Scientist: The target is the Gp10 protein from Eubacterium, or possibly one domain of it, and we start from a 92-residue minibinder.

Target: MTLSDLIYKLTEDIPNIFESWYRQELDKTHGVFQQISEEPQVYADGYYDSVEHTYRFDVFSSSIDEADAVMKKIRAALESGGFIWQGTQFEYLSEIDYYHNSQKFLILTEENNG

Starting binder: MSKLEELIEKIKELVEENGVKASNIKDEEEKKSIAILVFILDHMIDILGEIDSEELQKEKIKGGVEFLEELKTDFPELKEEIIKLMKEFLSQ

This is the structural model for those sequences.
């Protein structure tokens, strides 16, 4: 099962969560996610046995309460699957009247160069 | 400057230029339409600027091209300029 499949499974009860860029056809509250980093955890000899993956989640809504609720549901769902929350940023996009929050999550996978 | 940084800077310049032009638009529907496109592009380059692996860069740029090709907008010239830049990046 890929990390994308895992994320979809973990968030299956949260409506409108997609691995995508912003989705203009969804005027409703929605979230999108992307992998933004993969880094091997390298020992001094160049060996690694794990890879660190960082995912970014962005939630958009015309309602601050809905944006906040989805943000919290995403965090709870991902933490239950072994993701480590890395923080949240929040902004209001006044020109299009949207509330936007962005969260990052880290997960380690067992991989090596052996 | 990396090739991804060059791409991001070129997109930023186009977005900023069109944001300035948008401030002169008097029709509220048209003004909102360009504001949405500018937001979409700003969000895209913000994400691209955080990517740290060459394989992931290519994957996200390719997905971004596919996304933009499906995007409906009243400003197709800006969209097509962005697509052109992204495709040039992928061809290198």
């Amino acid at each position: 099962m890929t990390l994308s499949d895992l994320i979809y499974k973990l968030t299956e009860d949260i409506p409108n969560i997609f691995e995508s860029w912003y989705r203009q056809e969804l005027d409703k509250t929605h979230g999108v996610f992307q992998q933004i980093s993969e880094e091997p955890q390298v020992y001094a000899d160049g060996y690694y046995d794990s890879v660190e993956h960082t995912y970014r989640f962005d939630v958009f809504s015309s309602s601050i309460d809905e944006a906040d609720a989805v943000m919290k549901k995403i965090r709870a769902a991902l933490e239950s699957g072994g993701f480590i929350w890395q923080g949240t940023q929040f902004e209001y996009l006044s020109e299009i009247d949207y509330y936007h929050n962005s969260q990052k999550f880290l997960i380690l996978t067992e991989e090596n160069n052996g | 400057m990396s090739k991804l940084e060059e791409l991001i800077e070129k997109i930023k310049e186009l977005v900023e230029e069109n944001g300035v032009k948008a401030s002169n638009i008097k029709d509220e529907e048209e003004k909102k339409s360009i504001a949405i496109l500018v937001f979409i592009l700003d969000h895209m380059i913000d994400i691209l600027g955080e990517i740290d692996s060459e394989e992931l860069q290519k994957e996200k740029i390719k997905g971004g091209v596919e996304f933009l090709e499906e995007l409906k907008t009243d400003f197709p010239e800006l969209k097509e300029e962005i697509i052109k830049l992204m495709k040039e990046f992928l061809s290198q």

Where do they meet?

Colleague: Binder helices 2 and 3 lie against the target's strands, around Q34, I36, R56, D58 and F60, and its loops bearing W21, Y22 and I96. All structures and binding changes here are computed predictions, unconfirmed by measurement.

Scientist: Mutations refer to the binder, and each mutant is compared with the parent sequence, the best so far. What does I47→V in helix 2 do?

Colleague: Predicted affinity is higher, so this becomes the parent sequence. Valine still touches the target's W21, Q34 and R56 with one carbon fewer, perhaps fitting the space more comfortably.

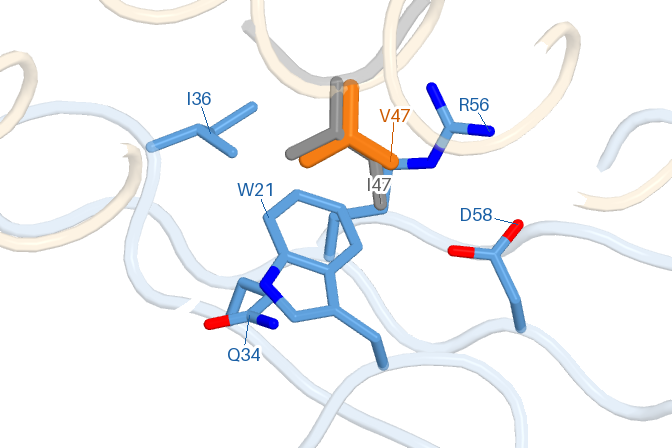
I47→V near target W21, Q34 and R56, with the old side chain gray, the new orange and target residues blue. Here and below, any dashes link polar atoms that lie close in one sampled model; the discussion ignores those that don't recur across predictions.

Scientist: And L14→I and G19→K in helix 1, with L85→K in helix 4?

Colleague: Predicted affinity is about the same. None has a steady target contact before or after, and the parent sequence stays.

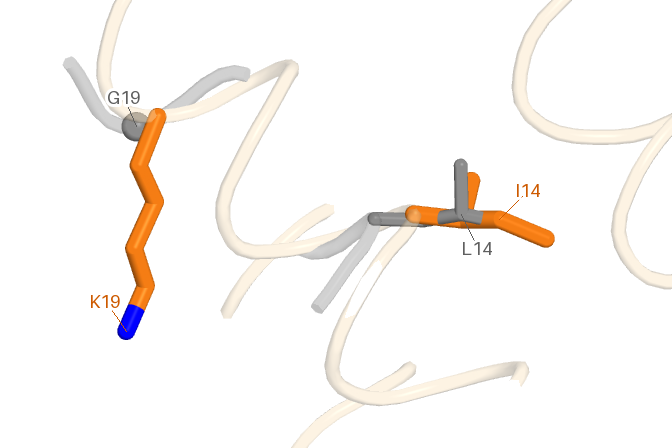
L14→I and G19→K, with no target residue close enough to draw.

Scientist: What about I36→Q, F39→Y and E50→G, all in helix 2?

Colleague: That is expected to be a weaker binder. Glycine gives up salt bridges to the target's R56 and K104, and glutamine only grazes target I96, where isoleucine sat snugly. Tyrosine keeps phenylalanine's partners, so the other two are likelier causes.

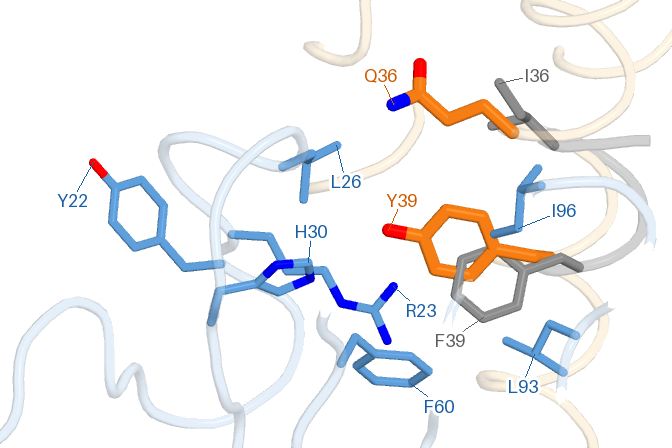
F39→Y and I36→Q near target Y22, F60, L93 and I96.

Scientist: L48→M and E50→I, with I51→V in the following loop?

Colleague: Predicted affinity is far lower. The original residues touch the target's W21, I36, R56 and K104, but the mutant has no reliable placement, so its contacts can't be read. Losing the charge at 50 may contribute.

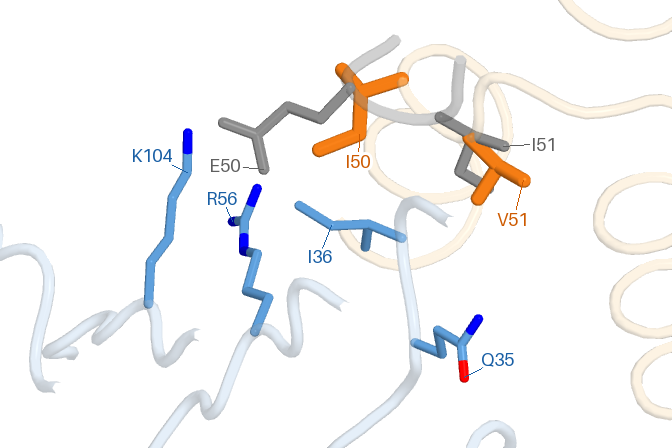
E50→I and I51→V near target I36, R56 and K104.

Scientist: How does V47→M fare?

Colleague: It is expected to bind more weakly. Methionine reaches the same target residues, W21, Q34 and R56, but the binder's I51 loses touch with target I36. The longer side chain may crowd this spot.

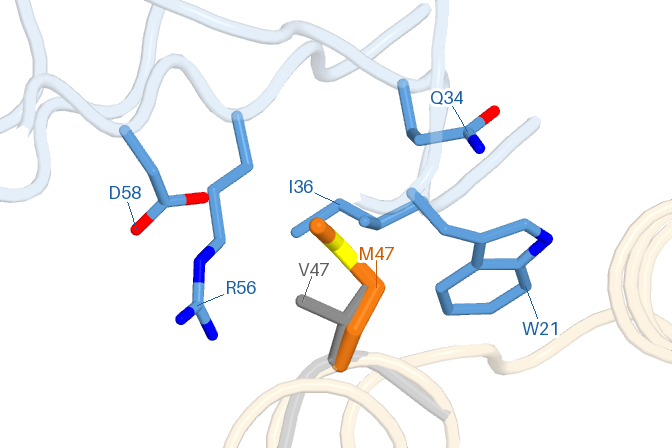
V47→M near target W21, Q34, I36 and R56.

Scientist: L4→I and I8→L in helix 1, plus G63→E in helix 3?

Colleague: This is expected to be a stronger binder, and all three join V47 in the parent sequence. The contacts don't explain it: positions 4 and 8 make no steady ones, and 63 only brushes target W21 either way. Glutamate favors helices more than glycine does, but no single mutation can be credited.

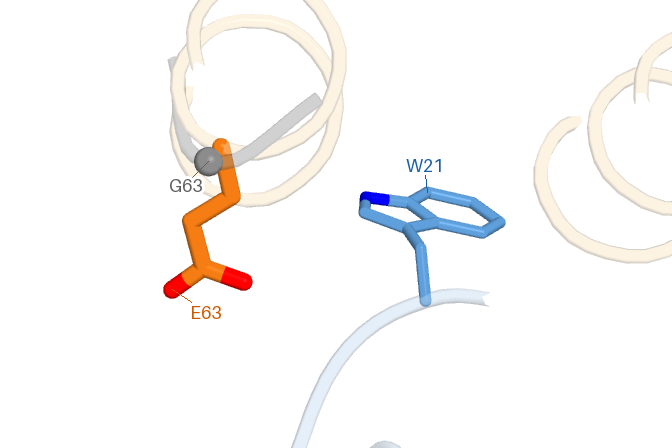
G63→E beside target W21.

Scientist: What happens with K31→R, V47→A and E50→Q in helix 2?

Colleague: Predicted affinity is much lower. Alanine no longer reaches the target's W21, and glutamine replaces the salt bridges to target R56 and K104 with a hydrogen bond to R56. Position 31 stays out of steady contact, so the other changes probably matter more.

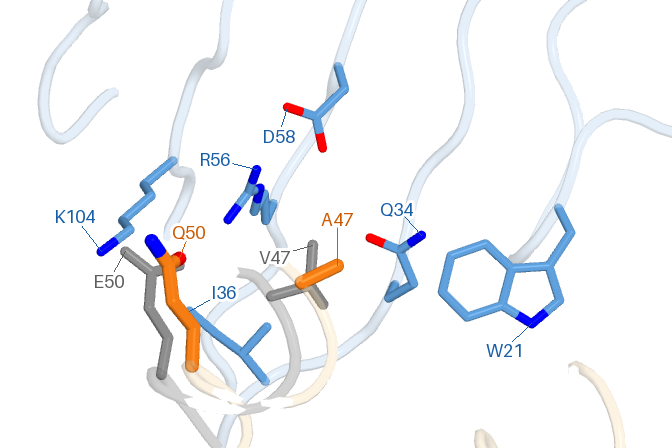
V47→A and E50→Q near target W21, R56 and K104.

Scientist: H43→L in helix 2, with K60→N and F67→N in helix 3?

Colleague: The mutant is expected to be a far weaker binder. Leucine still meets the target's F60 but cannot hydrogen-bond to its D58 as histidine does. Both asparagines form hydrogen bonds, which apparently don't make up for that loss and for removing the binder's F67 ring from target W21 and Y22.

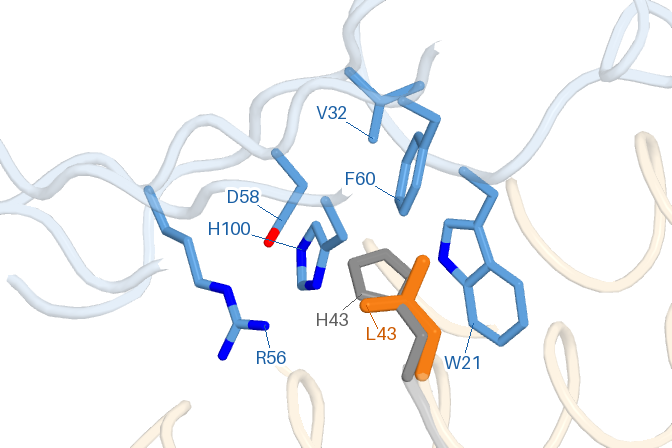
H43→L near target D58 and F60.

Scientist: D46→I and V47→T, with D52→Y in the loop?

Colleague: Predicted affinity is sharply lower. Isoleucine forfeits a salt bridge to target R56, although threonine hydrogen-bonds to that arginine and still touches target W21. Tyrosine removes a negative charge near the target's E39 but finds no steady partner. The lost bridge or the added polarity at 47 could be responsible.

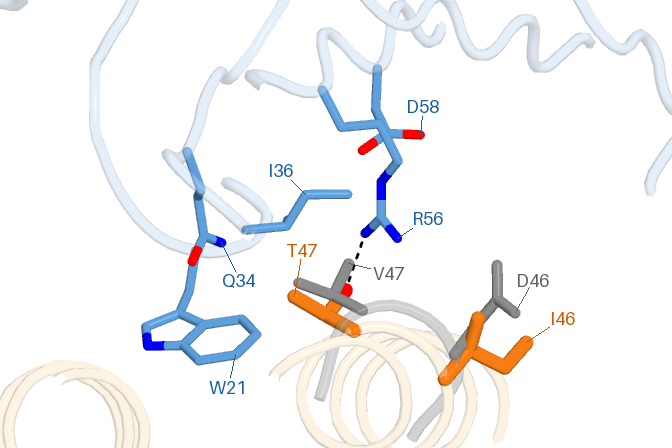
V47→T and D46→I near target W21, Q34 and R56.

Scientist: And A35→V alone, in helix 2?

Colleague: Predicted affinity is essentially unchanged. Valine rests on target I96, which alanine only skims, but the binder's F39 loses that same contact. It looks like an even trade and isn't kept.

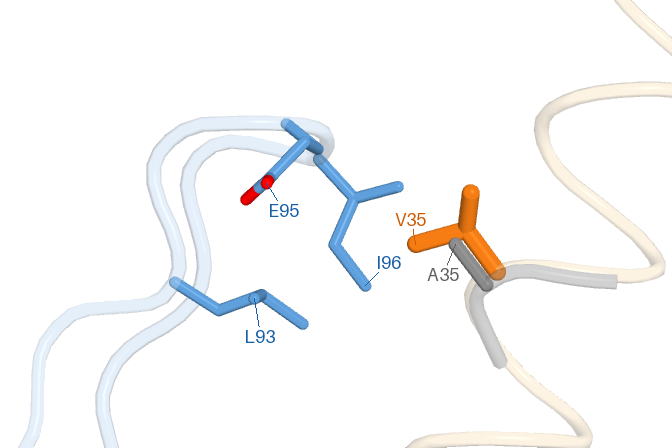
A35→V near target L93, E95 and I96.

Scientist: What does V47→N give?

Colleague: A much weaker binder is expected. This residue gains a backbone hydrogen bond with the target's Q34 but leaves its W21 and R56. Asparagine is close to valine in size, which suggests that nonpolar character matters here too.

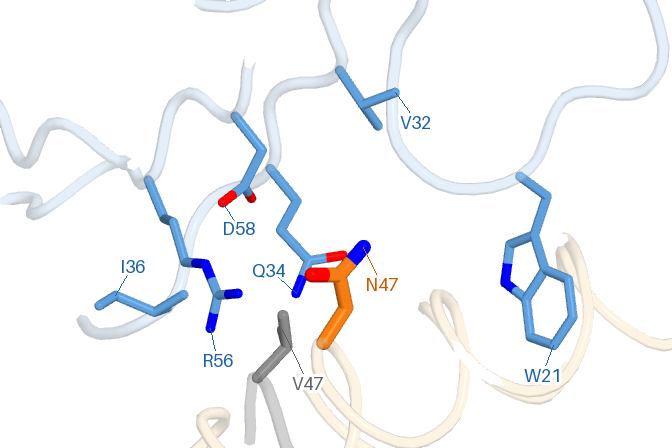
V47→N near target W21, Q34 and R56.

Scientist: I51→L, in the loop?

Colleague: It is expected to bind about as well, and the parent sequence stands. Both isomers lie against target I36, so the exact branching seems unimportant.

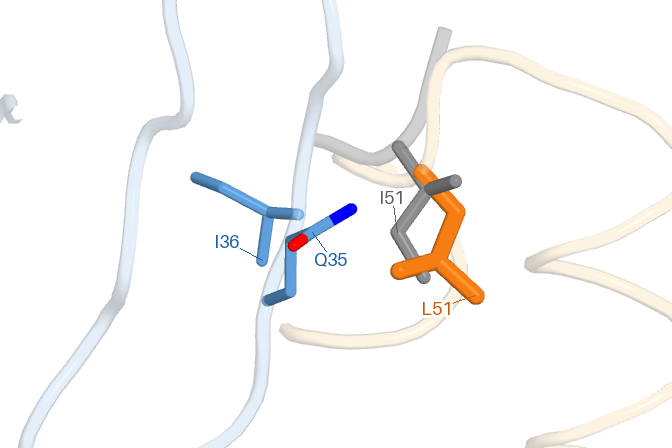
I51→L beside target Q35 and I36.

Scientist: How about I36→V and H43→G, with L56→M in helix 3?

Colleague: Predicted affinity is far lower. Glycine abandons the target's D58 and F60, valine moves from target I96 to L26, and the binder's V47 and L48 come off target W21. Methionine keeps leucine's contacts with target Q35 and S37 and adds its I36, so the trouble more likely lies in helix 2.

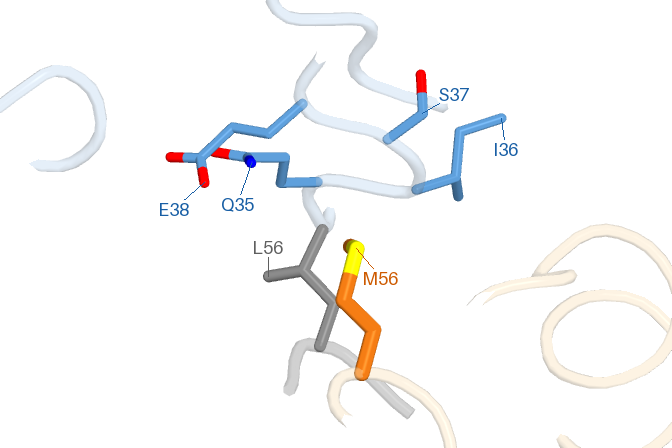
L56→M near target Q35, I36 and S37.

Scientist: F39→W, M44→F and E50→A, all in helix 2?

Colleague: That is expected to be a much weaker binder. Tryptophan loses target Y22, and alanine cannot form salt bridges. Phenylalanine takes over methionine's contact with target W21, while the binder's V47 and L48 lose theirs. The larger rings may prop the helix away, though their effect can't be separated from the lost charge.

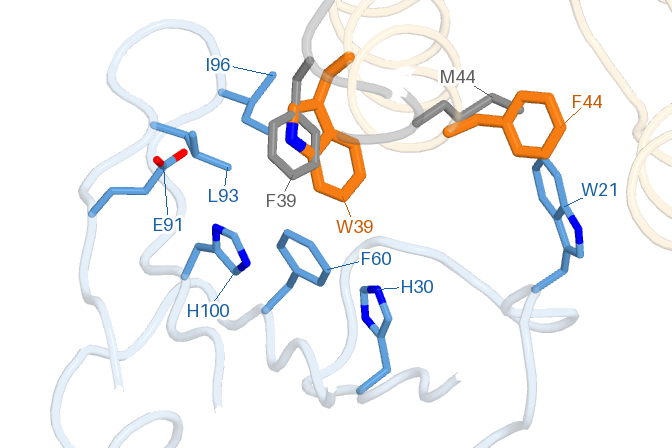
F39→W and M44→F near target W21, F60, L93 and I96.

Scientist: Along that helix, K32→Y, F39→Y and H43→W?

Colleague: Predicted affinity is greatly reduced. Tryptophan leaves the target's D58 and F60 for its W21, V32 and Q34. Both tyrosines give up target I96 and meet L26, and the one at 39 also loses target Y22 and L93. New hydrogen bonds form, but apparently can't replace the original fit.

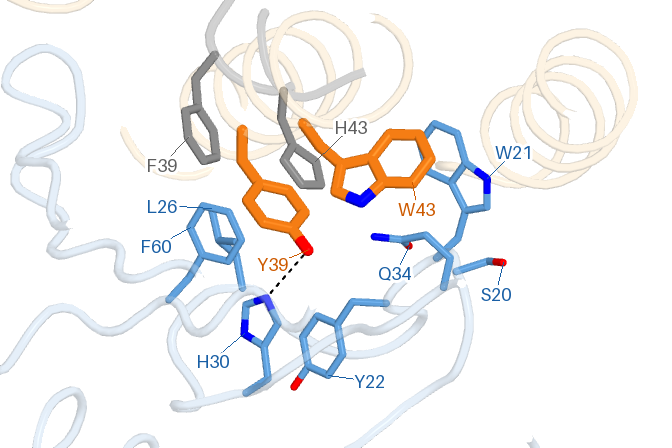
H43→W and F39→Y near target W21, L26, H30 and F60.

Scientist: And V47→A by itself?

Colleague: It is expected to be a far weaker binder. Contact with target W21 goes, the binder shifts, and its H43 separates from target D58. Alanine seems too small to hold the helix in position, which could suffice to explain the earlier mutant containing it.

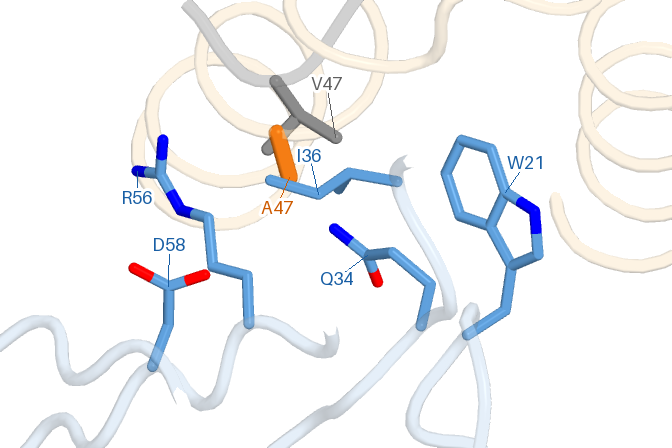
V47→A near target W21, R56 and D58.

Scientist: H43→G and M44→V, with G64→L in helix 3?

Colleague: Predicted affinity is much lower. Valine and leucine both touch target W21, but glycine leaves the target's D58 and F60 without histidine's contacts, and the binder's L56 slips off target Q35 and S37. Losing histidine is a plausible cause, though it isn't isolated here.

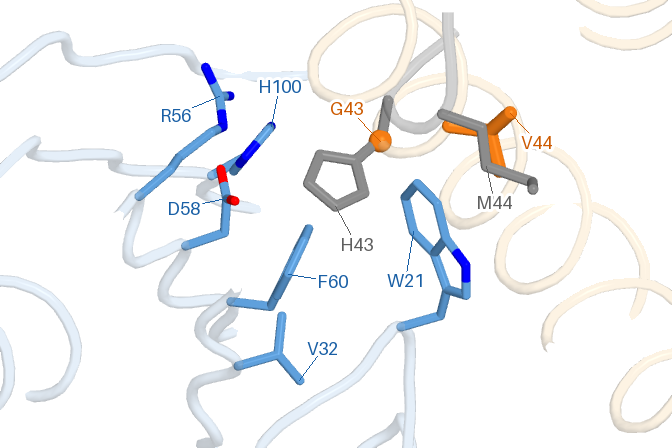
H43→G and M44→V near target W21, D58 and F60.

Scientist: K32→L, D52→S and K60→R, spanning helix 2, the loop and helix 3?

Colleague: Predicted affinity hardly moves, so these aren't kept. Leucine maintains contact with target I96, and arginine preserves the backbone hydrogen bond to target W21 while reaching its Q34. Serine removes the like charge near target E39 and pairs backbones with target I36. The contacts don't show why these apparent gains bring no benefit.

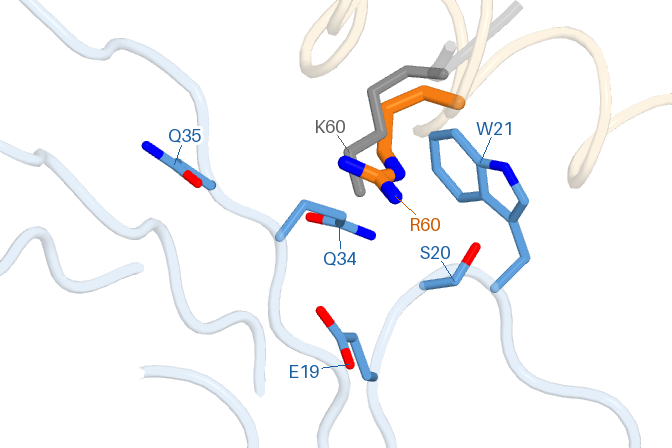
K60→R near target W21 and Q34.

Scientist: What about H43→N?

Colleague: A weaker binder is expected. Asparagine still touches the target's F60 but loses its D58. Since asparagine can also donate hydrogen bonds, histidine's reach and ring shape probably matter.

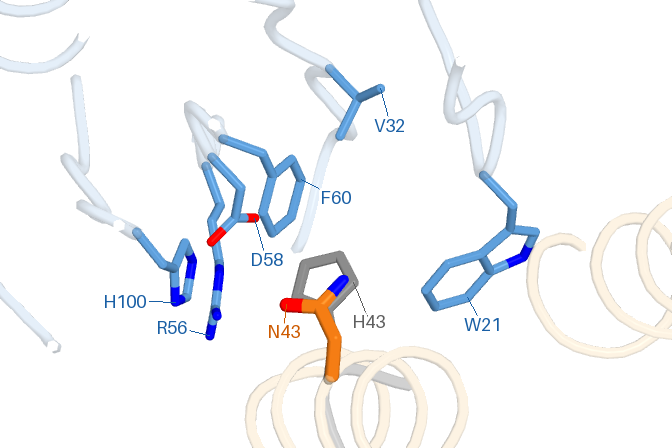
H43→N near target D58 and F60.

Scientist: Which design comes out best overall?

Colleague: The one carrying L4→I, I8→L, I47→V and G63→E. It is expected to be a stronger binder than the starting design, and its interface is modelled with confidence.

Final binder: MSKIEELLEKIKELVEENGVKASNIKDEEEKKSIAILVFILDHMIDVLGEIDSEELQKEKIKEGVEFLEELKTDFPELKEEIIKLMKEFLSQ

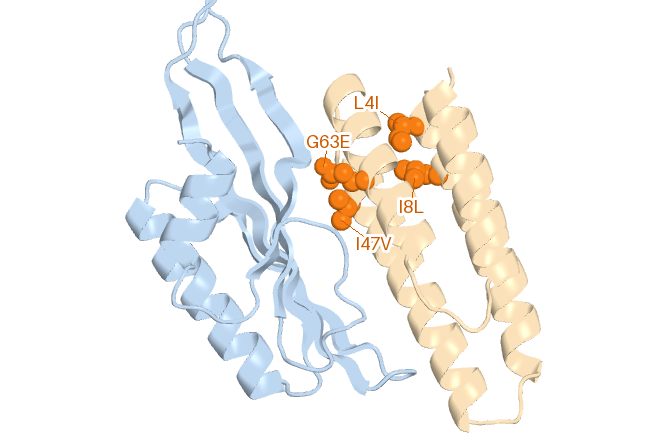
The whole final complex, target pale blue and binder pale orange, with side chains differing from the start as orange spheres.

Scientist: So what does this target want from a binder?

Colleague: The predictions favor a closely fitted helix 2. The clearest evidence is for valine at binder position 47, against target W21 and R56, and histidine at 43, against target D58 and F60. At 47, avoid longer, smaller or polar side chains; at 43, even asparagine falls short.

They also favor keeping the binder's D46 and E50 as acidic partners for target R56, with E50 reaching K104 too. Nonpolar binder residues should cover the rest: F39 against target Y22, F60, L93 and I96; M44, L48 and F67 around target W21; and isoleucine or leucine at 51 on target I36. Mutants that remove those acids or enlarge the ring at 39 have lower predicted affinity, though always alongside other mutations. Extra contacts or hydrogen bonds alone are no promise of better predicted binding.